Student: The starting design is a nanobody against the gammaproteobacterial sulfurtransferase TusC. How does it sit on its target?

Target: MNKPKTKKLLFLFRHAPYGSALAKEGIDAVLAASAYDQDLSVLFMDDGVFQLLKHQKPDDIEEKNIINILSAFTLYDIQSLFVCQESLAERGLRNTDIAIGINIVAHNTVSQLLSQQDHILSF

Starting nanobody: QVQLQESGGGLVQAGGSLRLSCAASGNTSSIDAMGWYRQAPGKEREFVAGIYSRRTYYADSVKGRFTISRDNAKNTVYLQMNSLKPEDTAVYYCAAFDLEYLYIYWGQGTQVTVSS

Tutor: It has no reliably predicted position. All structures and binding effects here are computed, not measured. Residues are numbered sequentially along each chain, not by an antibody scheme. The starting design is our reference until a design with better predicted binding replaces it.

Student: True or false: leucine 102 to tryptophan, in CDR3, would boost the binder's affinity.

Tutor: True, predicted affinity goes up, and this becomes the reference. The binder now settles into place, with Trp102 against the target's Ile27, Lys64, Asn65, Ile66 and Ile69. The broad ring probably covers these isoleucines better than leucine can.

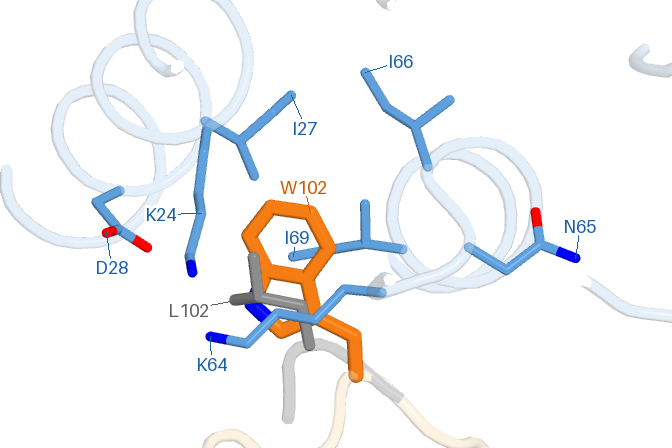
Leucine 102 to tryptophan near the target's Ile27, Ile66 and Ile69, with the old side chain gray, the new one orange and target residues blue. Throughout, dashed lines are the polar contacts of just the one model drawn; the description keeps to bonds found in a majority of the models.

Student: How do tyrosine 57 to serine, phenylalanine 97 to alanine and isoleucine 104 to serine together alter the interaction?

Tutor: The predicted interaction is diminished, and the placement becomes uncertain. In the reference, Tyr57 of CDR2 hydrogen-bonds to the target backbone at Leu75 and Tyr76. In CDR3, Phe97 lies against the target's Ile69, Ala72 and Tyr76, and Ile104 against Ser71 and Ala72. Shrinking them all plausibly removes too much contact, though no single substitution can be blamed.

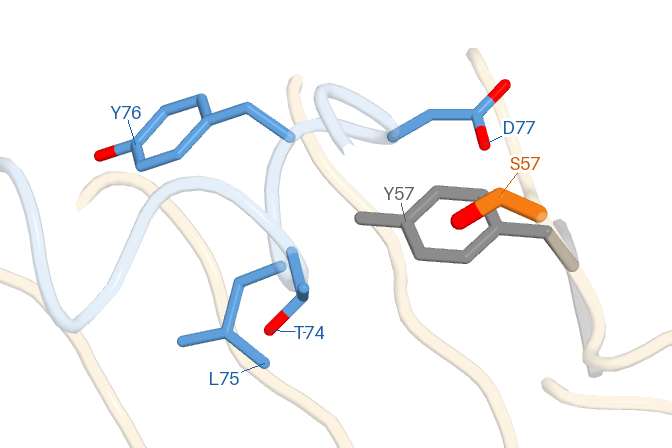
Tyrosine 57 to serine beside the target's Thr74, Leu75, Tyr76 and Asp77.

Student: Does tyrosine 52 to tryptophan, in CDR2, improve binding, or is it a liability?

Tutor: Neither; it's about neutral in the prediction, so the reference stays. Tryptophan keeps tyrosine's contact with the target's Ser34 and Tyr76 and adds Ala35, but loses the hydrogen bond to Ser34's backbone. The binder's Arg55 gains one to Ala35's backbone, which may compensate.

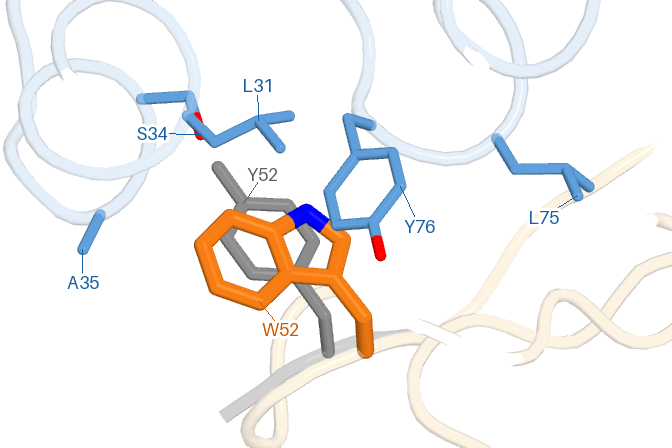
Tyrosine 52 to tryptophan near the target's Ser34, Ala35 and Tyr76.

Student: True or false: tyrosine 57 to valine, alanine 95 to phenylalanine and tryptophan 102 to arginine would cost the binder some binding.

Tutor: True, much of the predicted binding is lost, along with any dependable placement. Valine cannot make Tyr57's side-chain hydrogen bonds. Ala95, in CDR3, only grazes the target's Leu75, but phenylalanine may not fit there. Arginine brings positive charge near the target's Lys64. Any of these could contribute.

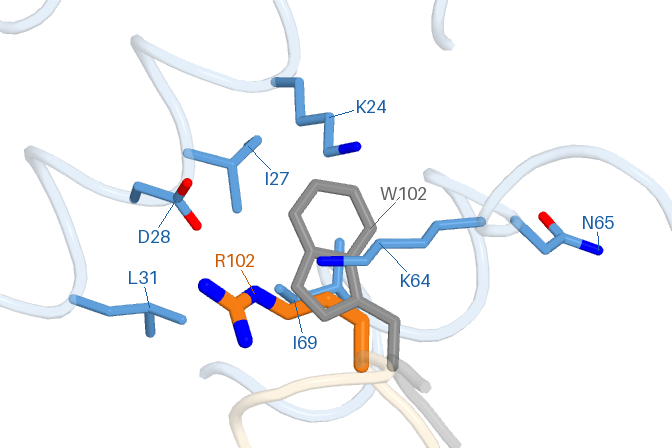
Tryptophan 102 to arginine, laid onto the reference pose, near the target's Lys24, Ile27, Lys64 and Ile69.

Student: I only have budget for variants that improve binding. Does tryptophan 102 to isoleucine qualify?

Tutor: It doesn't; predicted binding goes down and the binder has no settled position. Like the original leucine, isoleucine may be too short to span the target's Ile27, Ile66 and Ile69. Being hydrophobic is apparently not enough here.

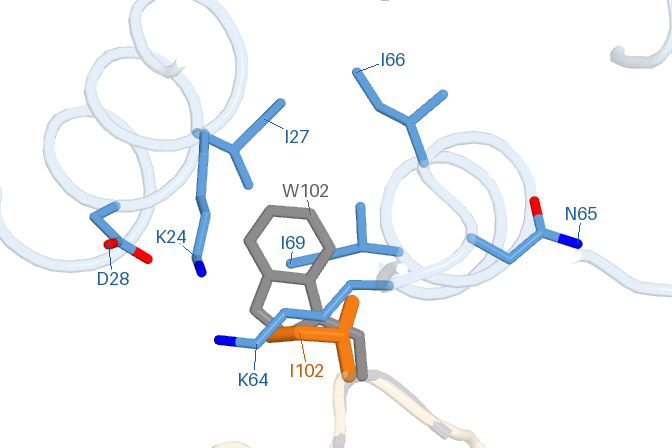
Tryptophan 102 to isoleucine, laid onto the reference pose, near the target's Ile27, Ile66 and Ile69.

Student: True or false: phenylalanine 97 to tryptophan would boost affinity.

Tutor: False; computed affinity falls sharply, and the pose is no longer trustworthy. Phe97 nestles against the target's Ile69, Ala72 and Tyr76. With this reference's surrounding residues, the larger ring may lack room.

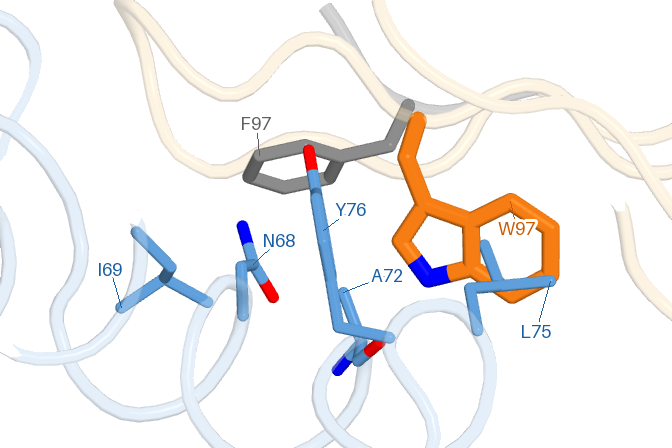
Phenylalanine 97 to tryptophan, laid onto the reference pose, near the target's Ile69, Ala72 and Tyr76.

Student: State how tyrosine 52 to arginine alters the interaction.

Tutor: It leaves the modelled interaction essentially unaltered, and the reference stands. Arginine still leans on the target's Tyr76, and replaces tyrosine's hydrogen bond to Ser34's backbone with bonds to Ser34 and the backbone of Leu31. Its long stem and polar tip seem to do the same job.

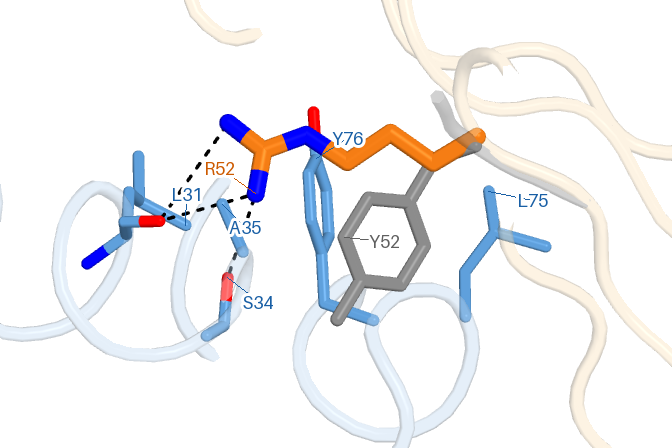
Tyrosine 52 to arginine near the target's Leu31, Ser34 and Tyr76.

Student: Do methionine 34 to asparagine, arginine 55 to isoleucine and tryptophan 102 to aspartate improve binding, or are they a liability?

Tutor: Neither; predicted binding is about level, though in a different pose, and we keep the reference. In CDR1, Met34 only brushes the target's Leu75, whereas Asn34 hydrogen-bonds through its backbone to Tyr76. In CDR2, Ile55 touches the target's Leu31, replacing Arg55's salt bridge to Asp37. Asp102 makes no lasting contact. Since the binder moves, this says little about these substitutions in the reference pose.

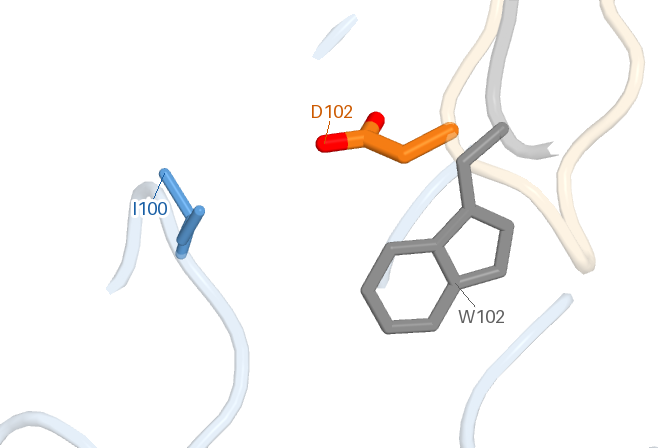
Tryptophan 102 to aspartate, with the old binder laid onto the new pose and the target's Ile100 drawn.

Student: True or false: tyrosine 57 to asparagine would cost some binding.

Tutor: False; it gains predicted binding and becomes the reference. Asparagine gives up tyrosine's contacts with the target's Leu75 and Tyr76, keeps Asp77, and hydrogen-bonds to Thr74's backbone. A compact amide may suit this helix end better than a ring. Elsewhere, the binder's Arg55 gains contact with the target's Ala35, while its framework Tyr37 loses a hydrogen bond to Thr74.

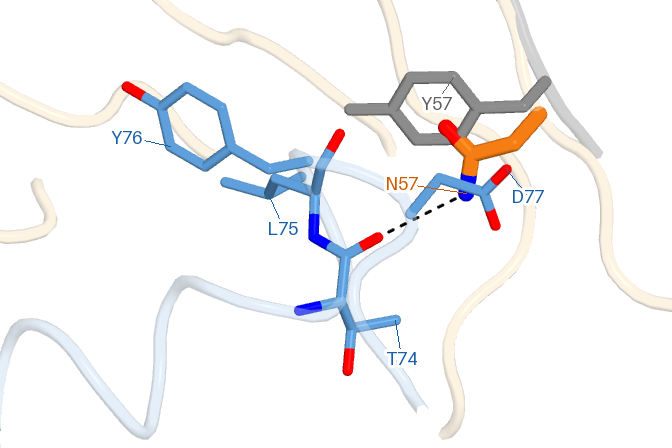
Tyrosine 57 to asparagine beside the target's Thr74, Leu75, Tyr76 and Asp77.

Student: With my budget limited to improvements, does tyrosine 52 to methionine qualify?

Tutor: It doesn't; expected binding goes down. In this reference, Tyr52 touches the target's Ser34 and Tyr76 and hydrogen-bonds to their backbones. Methionine keeps only the Tyr76 contact, and the binder's Trp102 also loses contact with Lys64 and a backbone hydrogen bond to Asn68. Tyrosine, tryptophan and arginine can all donate side-chain hydrogen bonds; methionine cannot, which may be the difference.

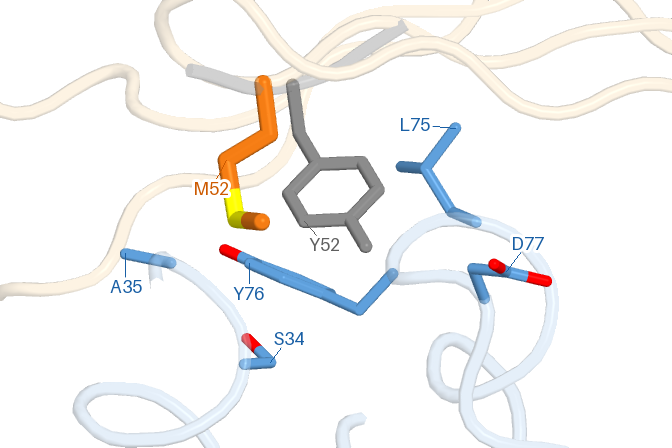
Tyrosine 52 to methionine near the target's Ser34 and Tyr76.

Student: True or false: glycine 35 to phenylalanine, in CDR1, would boost affinity.

Tutor: False; predicted affinity drops steeply, leaving no clear placement. Gly35 sits just within reach of the target's Leu75. Its lack of a side chain probably leaves room for that leucine, and a ring could crowd it or disturb the binder itself.

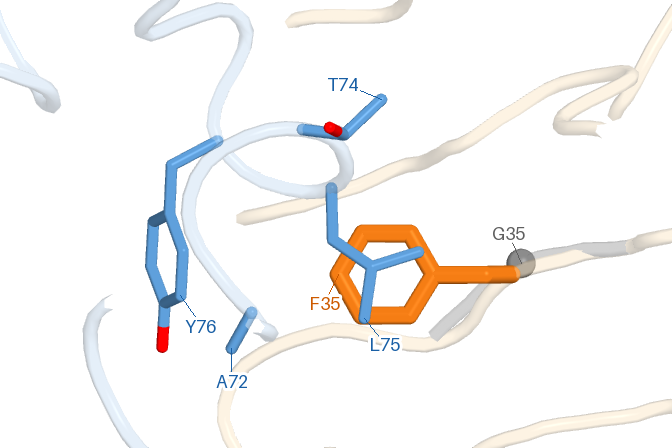
Glycine 35 to phenylalanine, laid onto the reference pose, near the target's Thr74, Leu75 and Tyr76.

Student: How do tyrosine 52 to methionine, arginine 55 to histidine and phenylalanine 97 to aspartate alter the interaction?

Tutor: The computed interaction is greatly diminished, with the pose in doubt. Met52 is already unfavorable alone. Histidine is shorter and mostly uncharged, a poor stand-in for Arg55's salt bridge to the target's Asp37, and aspartate puts charge where Phe97 meets Ile69, Ala72 and Tyr76. Their shares cannot be separated.

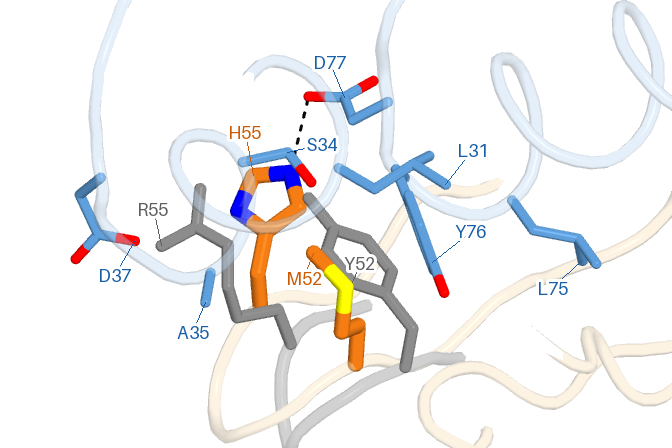
Tyrosine 52 to methionine and arginine 55 to histidine near the target's Ser34, Ala35, Asp37 and Tyr76.

Student: Does tryptophan 102 to glutamine improve binding, or is it a liability?

Tutor: Neither; it's predicted to be roughly neutral, so Trp102 stays. Of the ring's broad contact, glutamine keeps only the target's Ile69, but it hydrogen-bonds to Asp28, which leucine and isoleucine side chains cannot do. The binder's Tyr37 gains a hydrogen bond to Ser71's backbone, Phe97 reaches Leu31 and Ile104 reaches Asn68, while Tyr52 loses some contact with Ser34. These changes appear to balance.

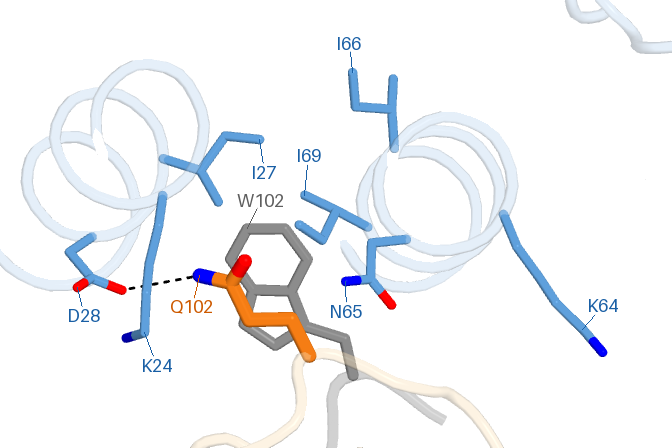
Tryptophan 102 to glutamine near the target's Ile27, Asp28 and Ile69.

Student: True or false: tyrosine 52 to arginine, tryptophan 102 to glutamine and isoleucine 104 to methionine would cost some binding.

Tutor: False; modelled binding rises, and this becomes the reference. Arg52 preserves tyrosine's contacts with the target's Ser34 and Tyr76. Gln102 rests against Lys24 and Ile27, hydrogen-bonding to Asp28 and Lys24's backbone. The longer, flexible Met104 adds Asn68 and Leu75 to isoleucine's Ser71 and Ala72. In the framework, Tyr37 trades the target's Leu75 for Ser71, and Glu44 meets its Ile100. Arg52 and Gln102 are each neutral alone, but Met104 is never isolated, so credit belongs to the combination.

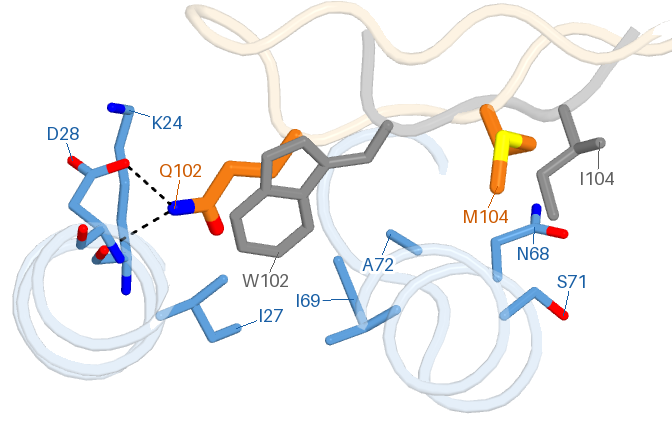
Tryptophan 102 to glutamine and isoleucine 104 to methionine near the target's Lys24, Asp28, Asn68 and Ser71.

Student: On the same budget, does combining serine 30 to glycine, phenylalanine 97 to tryptophan and tyrosine 101 to leucine qualify?

Tutor: It qualifies; predicted binding goes up, making this the reference. The contacts don't explain why. Positions 30 in CDR1 and 101 in CDR3 make no persistent target contact before or after, Trp97 meets the same Leu31, Ile69, Ala72 and Tyr76 as phenylalanine, and Arg52 loses the target's Ser34. Since Trp97 alone hurts an earlier reference, its effect seems to depend on the surrounding residues.

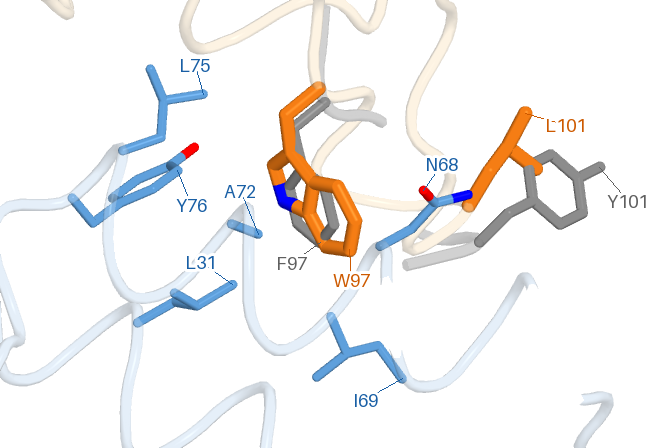
Phenylalanine 97 to tryptophan and tyrosine 101 to leucine, with the target's Leu31, Ile69, Ala72 and Tyr76.

Student: True or false: alanine 33 to tryptophan, arginine 55 to leucine and tryptophan 97 to phenylalanine would boost affinity.

Tutor: False; predicted affinity falls a long way, and no pose is convincing. Ala33, in CDR1, fits against the target's Leu75 and Tyr76, where tryptophan may clash. Leucine cannot reproduce Arg55's salt bridge to Asp37 or its hydrogen bond to Ala35's backbone. Phe97 works in earlier references, so the other substitutions are likelier suspects, though none is isolated.

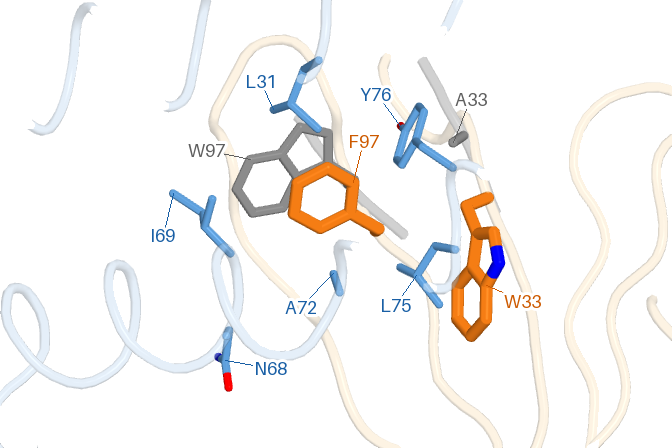
Tryptophan 97 to phenylalanine and alanine 33 to tryptophan near the target's Ile69, Ala72, Leu75 and Tyr76.

Student: Which design is best overall?

Tutor: The current reference, carrying Gly30, Arg52, Asn57, Trp97, Leu101, Gln102 and Met104. It is predicted to bind far better than the start, with a confidently modelled interface.

Its sequence is: QVQLQESGGGLVQAGGSLRLSCAASGNTSGIDAMGWYRQAPGKEREFVAGIRSRRTNYADSVKGRFTISRDNAKNTVYLQMNSLKPEDTAVYYCAAWDLELQYMYWGQGTQVTVSS

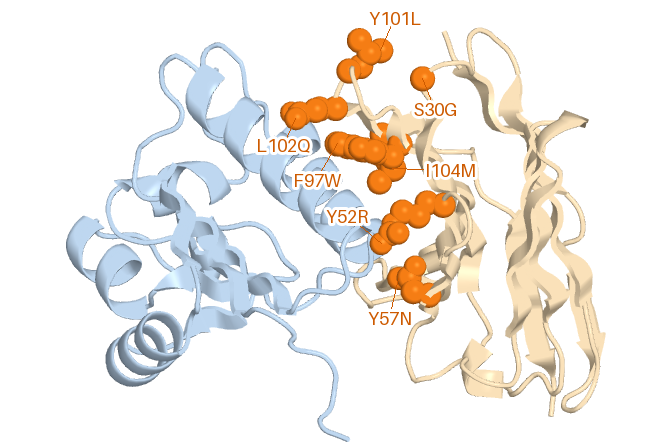
The final complex, with the target pale blue, the binder pale orange and side chains that differ from the start as orange spheres.

Student: What does this target want from a binder?

Tutor: The predictions favor nonpolar cover for its helical face, edged with hydrogen bonds. An aromatic at binder position 97 covers the target's Leu31, Ile69, Ala72 and Tyr76, with phenylalanine or tryptophan depending on context. Met104 and the framework's Tyr37 and Phe47 extend that cover over the target's Ser71, Thr74 and Leu75.

Around the edge, they favor a large hydrogen-bond donor at binder position 52, asparagine at 57 for the target's Thr74 backbone, and, in this pose, arginine at 55 for its Asp37. Position 102 takes either a broad tryptophan or a glutamine reaching the target's Asp28.

They disfavor leucine or isoleucine at 102, methionine at 52, and bulk at 35. Bulk at 33 or 95, and a small or charged residue at 97, also look risky, though that evidence comes only from combined substitutions.